Side-chain replacements in a nanobody against RuvC

A helical tryptophan, lying near the open edge of a β-strand, was the most distinctive residue of this site on crossover junction endodeoxyribonuclease RuvC from candidate phyla bacteria. The binder was a 125-residue nanobody. All structures and binding effects described here were predicted by computation, and none was measured in a laboratory.

Target sequence: MVGTGYGLIEPVPAGVVVLDSGVISTSADLPLETRIHWIYDAVRRVLEAHTPTMLVLEDLYAEYRFPRTALLMAHARGVICLAARQCDVTVLALAPAEVKRAVAANGAASKHQVQHSVRRLLKLDALPTPSHVADALALALTGFSRLGGRLT

Starting nanobody: QVQLQESGGGLVQAGGSLRLSCTTSGFTSNLYTISWFRQAPGEEREFVGAITVGGGSTQYADSVEGRFTISRDNAKNTFYLQMNSLKTEDTAVYYCARDNSPIIMRRYARAYAVWGQGTQVTVSS

Folding the sequences together gives this model.
Amino acid sequence: MVGTGYGLIEPVPAGVVVLDSGVISTSADLPLETRIHWIYDAVRRVLEAHTPTMLVLEDLYAEYRFPRTALLMAHARGVICLAARQCDVTVLALAPAEVKRAVAANGAASKHQVQHSVRRLLKLDALPTPSHVADALALALTGFSRLGGRLT
Amino acid sequence: QVQLQESGGGLVQAGGSLRLSCTTSGFTSNLYTISWFRQAPGEEREFVGAITVGGGSTQYADSVEGRFTISRDNAKNTFYLQMNSLKTEDTAVYYCARDNSPIIMRRYARAYAVWGQGTQVTVSS
């Protein structure tokens, strides 16, 4: 399994700041039940430590070219949602186009365009990397916008 | 009590190489993540790279990708940061930090509670 990015943002009077970001990665050599247990634990610890208002994740669509990959992603999403529910954190699922439209004003924006938009909106010194982290921060910014926050 | 100690810093010419060590002690678990950060004068601590012990995965900052490599000594509780093709911009105090999750590689220094004392790396032109 390739690593999954996460990002945690907080609104402040001057805009929005990043409190934490990073990559969650499990070895493909581990049994599925171990991988999802560790993903659940990692997510739960972040949610307990920061008590966010909302967890934002990307929607899955049923027409993946590689169905086994889609099933693995569904397992991970399931335990993420379980962790959120147990911590009383609202879950918002967004389509990729919604995220691109919100952060880059273009539903077909490239990954590079998304990275530049995220850097600008969060006033970062460098592009957020790897792309998984940039994607996670873009999801968080879109969720902030949906709660009535203003992206500038 | 968990302790981290960095060593191996020093003066090196641009284009050279240096290997830093981070030795851990006081741990009762092998389920954790070790990260390297660096701090130049007047700057905040900057993420350099991380390694998950439980998952065997690594991540690097773009500024060091392809030049730096993190590894672990399986016989010891020691982690290495191999720094190649060093640039004057790499001059900083280098720190290692530990997170108790075996799969999460946090990129923000404020997220870490356990730190070493740091080791100075100076790259001369």
């Amino acid at each position: 399994m390739v690593g999954t990015g996460y990002g945690l943002i907080e609104p402040v009077p001057a805009g929005v700041v990043v409190l934490d970001s990073g990559v969650i990665s499990t070895s493909a050599d581990l049994p599925l039940e171990t991988r999802i247990h560790w993903i659940y634990d990692a997510v739960r610890r972040v949610l307990e430590a920061h008590t966010p208002t909302m967890l934002v994740l990307e929607d899955l669509y049923a027409e993946y070219r590689f169905p086994r990959t889609a099933l693995l992603m569904a397992h991970a999403r399931g335990v993420i949602c379980l962790a959120a529910r147990q911590c009383d954190v609202t879950v918002l699922a967004l389509a990729p186009a919604e995220v691109k439209r919100a952060v880059a004003a273009n539903g077909a924006a490239s990954k590079h365009q998304v990275q530049h938009s995220v850097r600008r909106l969060l006033k970062l010194d460098a592009l957020p990397t790897p792309s998984h982290v940039a994607d996670a921060l873009a999801l968080a910014l879109t969720g902030f916008s949906r709660l009535g926050g203003r992206l500038t | 009590q968990v302790q981290l100690q960095e060593s191996g810093g020093g003066l090196v010419q641009a284009g050279g190489s240096l290997r830093l060590s981070c030795t851990t002690s006081g741990f009762t678990s092998n389920l954790y993540t070790i990260s390297w950060f660096r701090q130049a004068p007047g700057e905040e601590r900057e993420f350099v790279g991380a390694i998950t012990v439980g998952g065997g995965s690594t991540q690097y900052a773009d500024s060091v990708e392809g030049r730096f490599t993190i590894s672990r000594d399986n016989a010891k509780n020691t982690f290495y940061l191999q720094m190649n093709s060093l640039k004057t911009e790499d001059t900083a105090v280098y720190y290692c930090a530990r997170d108790n999750s075996p799969i999460i590689m946090r990129r923000y220094a404020r997220a870490y509670a356990v730190w070493g004392q740091g080791t100075q790396v100076t790259v001369s032109s």

Residues were numbered sequentially along each chain, without an antibody numbering scheme. In the starting model, CDR3 ran along the target strand, with binder I103, M105 and R107 forming backbone hydrogen bonds to target S25, V23 and S21, respectively. Binder L31 and P102 rested against the target tryptophan, W38. Each mutant was built from and compared with the template, meaning the best design up to that point.

Adopting R106Y+Y108A was predicted to leave the target held far more weakly. In the template's CDR3, R106 formed a salt bridge with target D20, while Y108 lay against target V18, D20 and S21. The mutant could not be placed reliably on the target. Removing both a positive charge and a ring probably left D20 poorly partnered, though the two effects could not be separated.

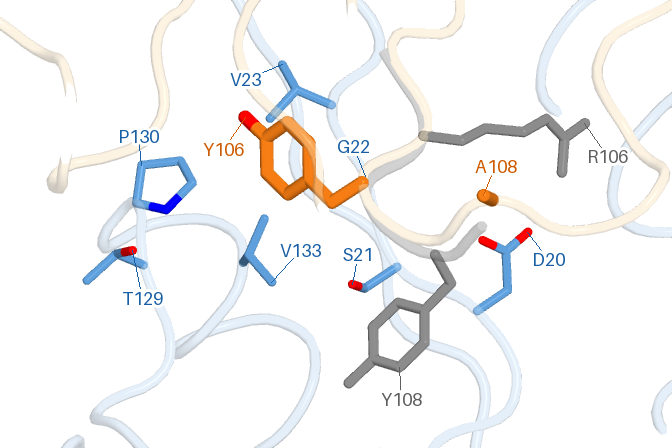
R106Y+Y108A is shown near target D20, S21 and V23, with old side chains in gray, new ones in orange and target residues in blue. These views use one predicted model apiece and draw its polar contacts as dashes; the text follows the consensus of the predictions, so the two can differ.

For S57F+I103V, the predicted outcome was a large loss of affinity. S57 in CDR2 had hydrogen-bonded to target S25, and I103 in CDR3 had contacted target I24, S25, T26, W38, I39 and A42. No dependable model of the new complex emerged. Phenylalanine put bulk in place of a hydroxyl and valine shortened a well-surrounded side chain, so either could have contributed.

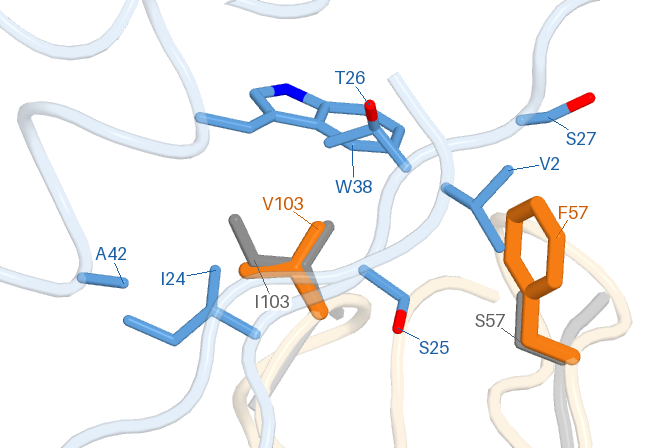
S57F+I103V is shown with target I24, S25, T26, W38 and A42.

The G54F+I104F variant was predicted to bind the target worse. G54 in CDR2 had only grazed target W38, whereas I104 in CDR3 had sat against target Y6 and I24. One or both new rings may have been too large for the available space, but the mutant's position was too uncertain to tell.

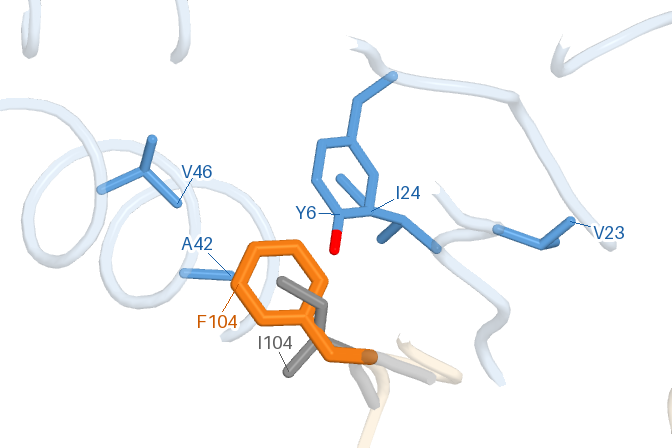
I104F is shown among target Y6, I24, A42 and V46.

With Y108N adopted, the target was expected to be held about as tightly, and the template was kept. The binder's tyrosine had covered target V18, D20 and S21. Asparagine gave up V18, stayed against D20 and hydrogen-bonded to S21, which suggested an even trade of nonpolar contact for a polar bond.

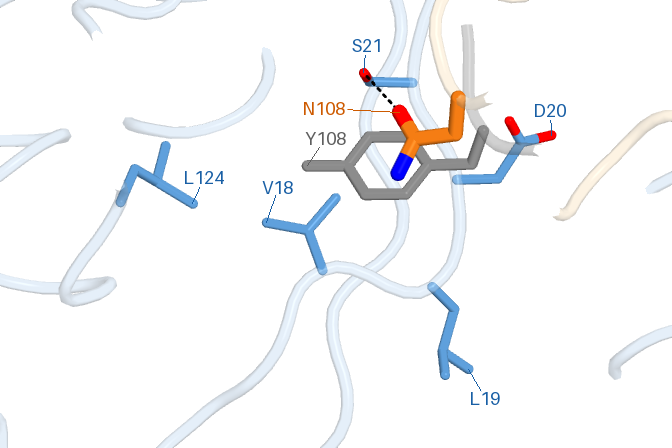
Y108N is shown beside target V18, D20 and S21.

For M105I+Y108N, the computed outcome was a large drop in affinity. Binder M105 had paired with the backbone of target V23 and binder Y108 had lain over the strand near target D20, but the mutant had no trustworthy placement. Because Y108N alone was tolerated, suspicion fell on the β-branched isoleucine or on its combination with the asparagine.

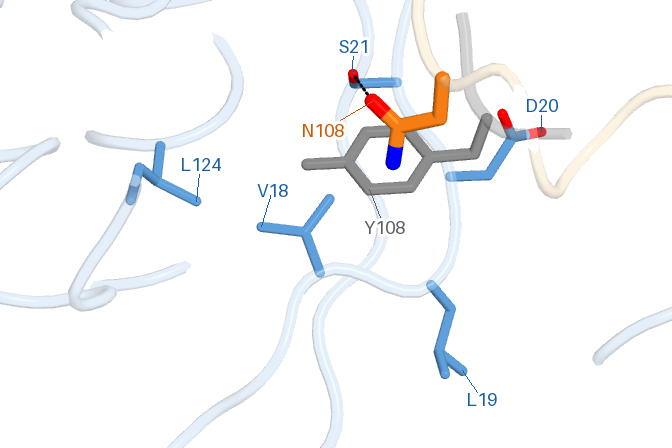
Y108N, one replacement of the pair, is shown with target V18, D20 and S21.

The I103A variant bound the target better in the prediction and became the template. Alanine kept the backbone hydrogen bond to target S25 and the contact with target W38, while shedding the isoleucine's other packing against the strand and helix. Lost contacts did not explain a gain. One possibility was that the smaller side chain let CDR3 settle against the strand with less crowding.

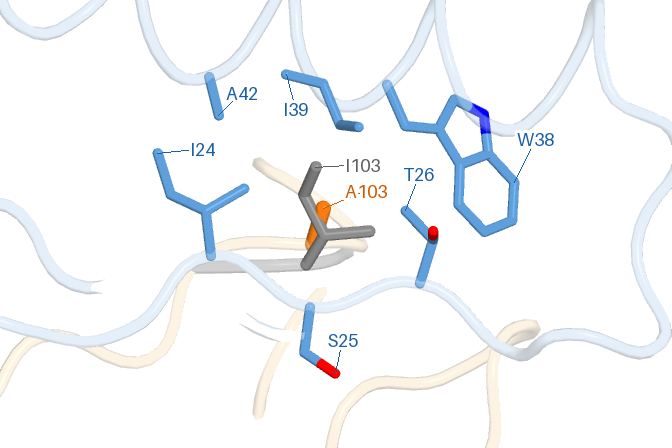
I103A is shown with target I24, S25, W38, I39 and A42.

Taking up N100P+P102A was predicted to loosen the hold on the target greatly. In CDR3, N100 had made only marginal contact with target R45, while the P102 ring had rested on target W38. The mutant gave no reliable complex. Proline packs well against aromatic faces and restricts the backbone, so moving it may have cost both a contact and the loop's shape.

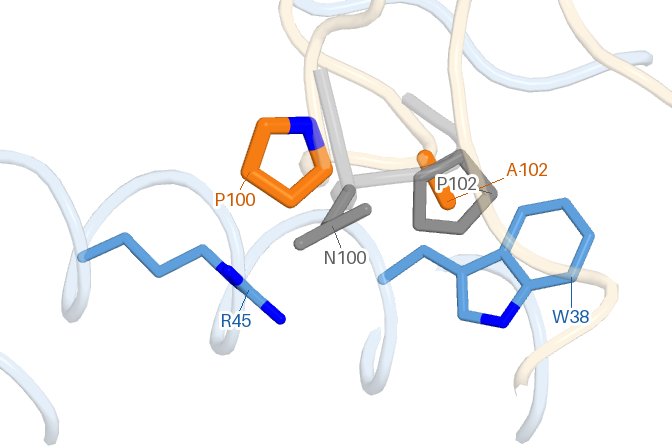
N100P+P102A is laid onto the earlier design's pose, beside target W38 and R45.

For S57Y+P102Y, the prediction was a large loss of affinity. Binder S57 had touched target M1 and hydrogen-bonded to target S25, and binder P102 had lain against target W38. Where the tyrosines would sit remained unresolved. Both replaced compact residues at the interface, which made crowding plausible without singling out either position.

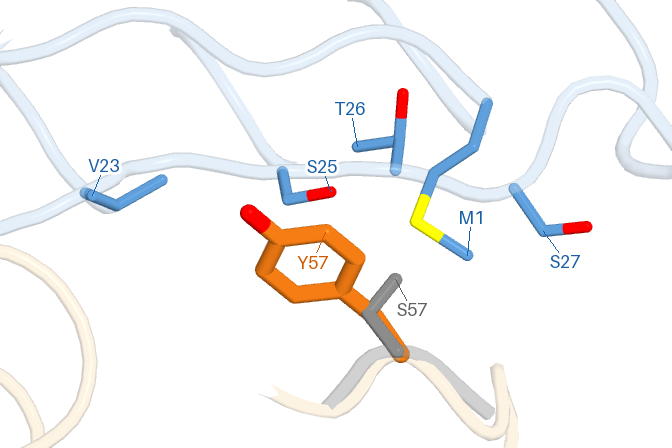
S57Y is laid onto the earlier design's pose, near target M1, S25 and S27.

The R107V variant was modelled as binding the target about as well, and the template stayed unchanged. Valine preserved this CDR3 position's backbone bond to target S21 and its contact with target G22. It exchanged arginine's hydrogen bond to the target T129 backbone for packing against target S21 and V133. In the framework, F47 met target P130 and D62 gained a backbone hydrogen bond to T129. However, binder E44 approached the like-charged target D125 and binder Y108 left target D20, so gains and losses apparently cancelled.

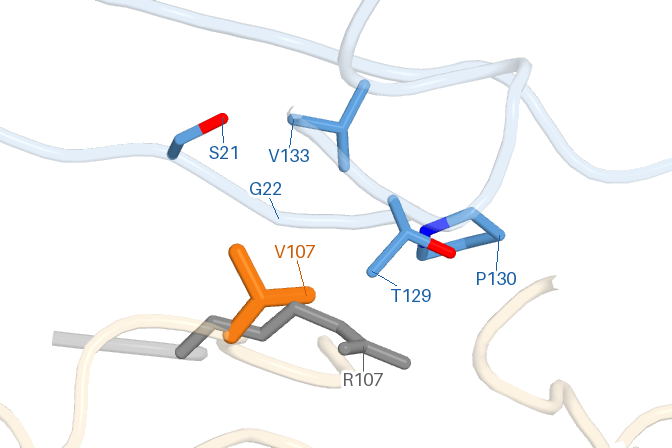
R107V is shown with target S21, G22, T129, P130 and V133.

Had Y108F been adopted, the predicted hold on the target would have been about the same. Phenylalanine lay against target V18, D20 and S21 just as tyrosine had. The hydroxyl therefore seemed to contribute little at this binder position.

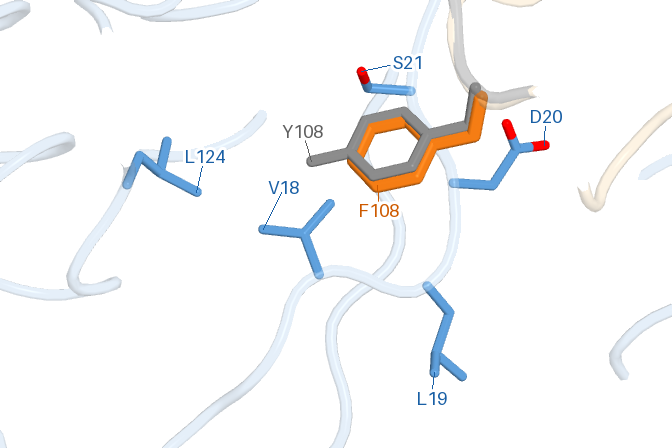
Y108F is shown next to target V18, D20 and S21.

For S57Y+S101A, the expected outcome was a steep fall in affinity. Binder S57 had contacted target M1 and S25, while S101 in CDR3 had only brushed target A42 and R45. No credible bound arrangement was found. Every mutant with an aromatic residue at binder position 57 had fared badly, suggesting a need for something small there, although each carried a second replacement.

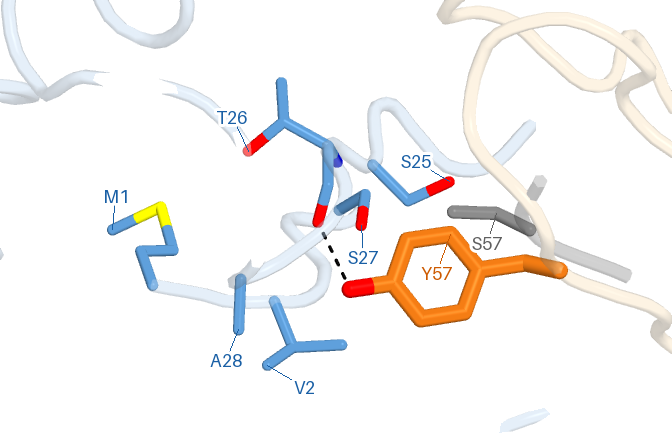
S57Y is shown with target M1, S25, T26 and S27.

The M105I+R107N variant was computed to bind the target worse. Both CDR3 positions kept their backbone bonds, to target V23 and S21, so isoleucine at 105 did not necessarily break the strand pairing. Asparagine added a hydrogen bond to S21 but lost arginine's contacts with target G22 and T129. Binder Q59 also came away from V23, and binder Y108 from S21. Thinner packing along the strand may have outweighed the new bond.

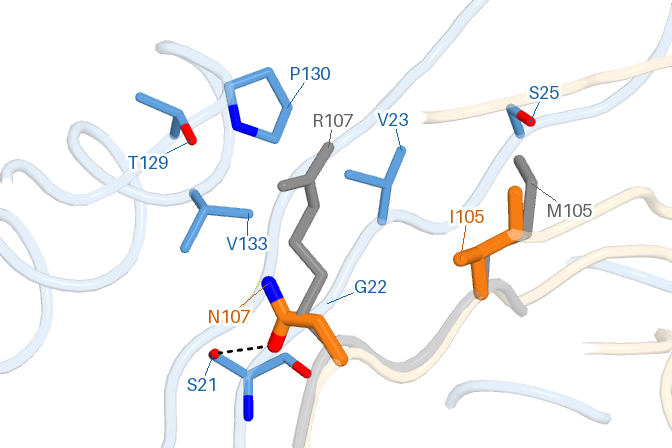
M105I+R107N is shown along target S21, G22, V23 and S25.

With Q59L+M105K in place, the target was predicted to be held much more weakly. Both original residues had engaged target V23, Q59 by packing from CDR2 and M105 through the CDR3 backbone. The mutant could not be positioned with confidence. A lysine charge near that nonpolar residue might have been costly, but so might the loss of the glutamine.

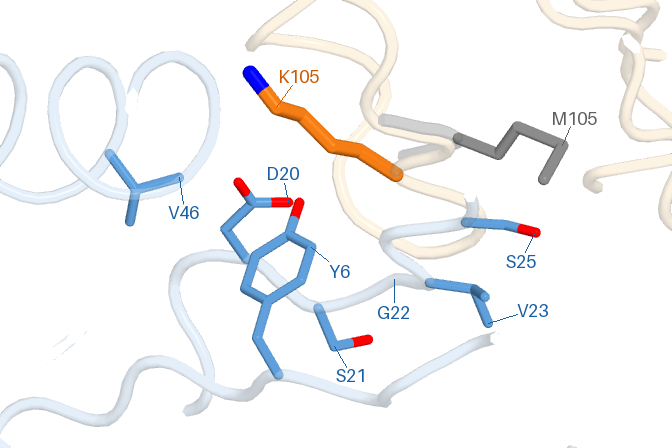
M105K is laid onto the earlier design's pose, with target Y6, V23 and S25.

For G54I+R107V, the predicted outcome was a gain of affinity, and this mutant became the template. Binder G54 had scarcely reached target L30, whereas isoleucine packed against target W38. Binder V107 again contacted target S21, G22 and V133. Framework F47 met target P130, and framework D62 hydrogen-bonded to target Q115 and T129, although binder I104 and Y108 lost contact with target I24 and D20, respectively. Since R107V alone had been neutral on the same template, the gain appeared to require the added nonpolar contact on the tryptophan, perhaps in cooperation with the valine.

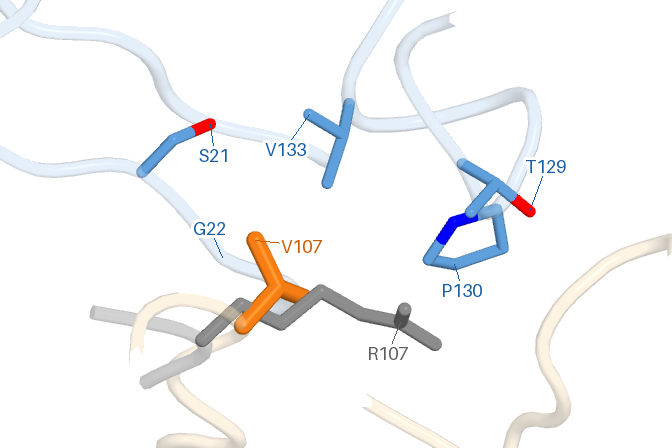
R107V, one replacement of the pair, is shown with target S21, G22, P130 and V133.

The Y108N+A111L variant was predicted to bind the target better and was carried forward as the template. Binder Y108 had been touching target V18 and S21. Asparagine instead lay against target D20 and hydrogen-bonded to both the backbone and the side chain of S21. Leucine, also in CDR3, reached D20 from a position where alanine had made no lasting contact. The earlier neutrality of Y108N hinted that the leucine mattered, but that comparison came from a different template, and A111L was never tested alone.

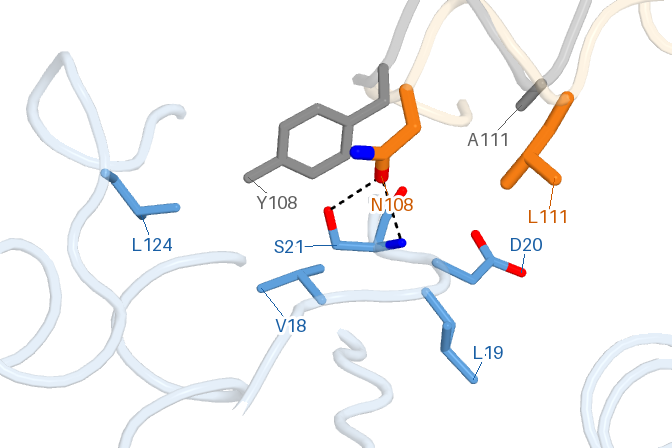
Y108N+A111L is shown with target V18, L19, D20 and S21.

Adopting N100P was expected to leave the target held about equally tightly, so the template was retained. Binder N100 had by then formed a backbone hydrogen bond to target R45, which proline reduced to a glancing contact. That bond seemed to be worth little. The result also pointed to P102A, or the combination, as the trouble in N100P+P102A, although the template had since changed.

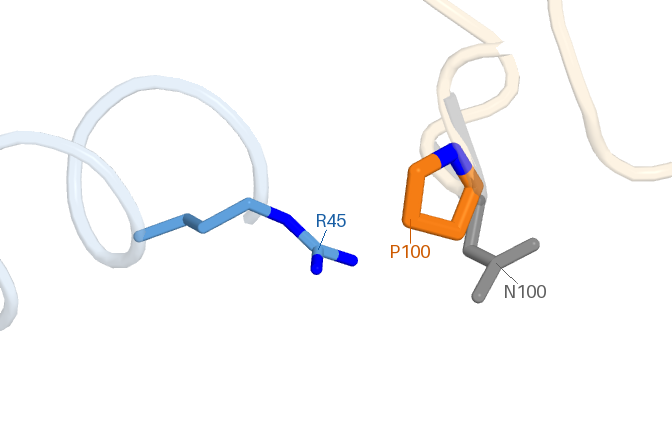
N100P is shown beside target R45.

The best design overall carried G54I+I103A+R107V+Y108N+A111L. Its predicted binding was far better than that of the starting nanobody, and its interface was modelled with confidence.

Final nanobody: QVQLQESGGGLVQAGGSLRLSCTTSGFTSNLYTISWFRQAPGEEREFVGAITVIGGSTQYADSVEGRFTISRDNAKNTFYLQMNSLKTEDTAVYYCARDNSPAIMRVNARLYAVWGQGTQVTVSS

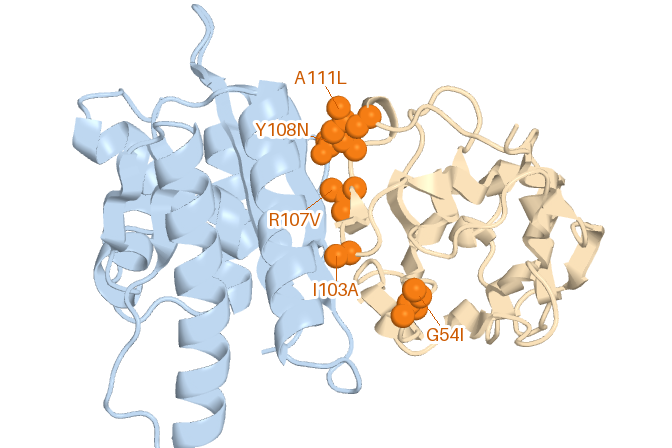
The whole final complex is shown with the target in pale blue, the binder in pale orange and the side chains that differ from the start as orange spheres.

The predictions favored a binder whose CDR3 paired with the target strand, through backbone bonds from positions 103, 105 and 107 to target S25, V23 and S21. Alanine was preferred to isoleucine at 103, methionine remained the best-supported choice at 105, and either valine or arginine served at 107. Around target W38, the favored arrangement was a nonpolar cluster of binder L31, I54 and P102, with binder I104 nearby against target Y6 and A42. Target D20 and S21 were best met by a positive charge at binder 106 and a hydrogen-bonding asparagine at 108 together with leucine at 111. Binder S57 and Q59 supported the interface from CDR2, while framework F47 and D62 engaged the target loop at P130 and T129.

The predictions disfavored mutants that put aromatic rings at binder 57 or at both 54 and 104, replaced binder P102 or M105, or removed the charge at 106 together with the ring at 108. All of those losses came from paired replacements, so they marked risky positions without proving any single replacement responsible.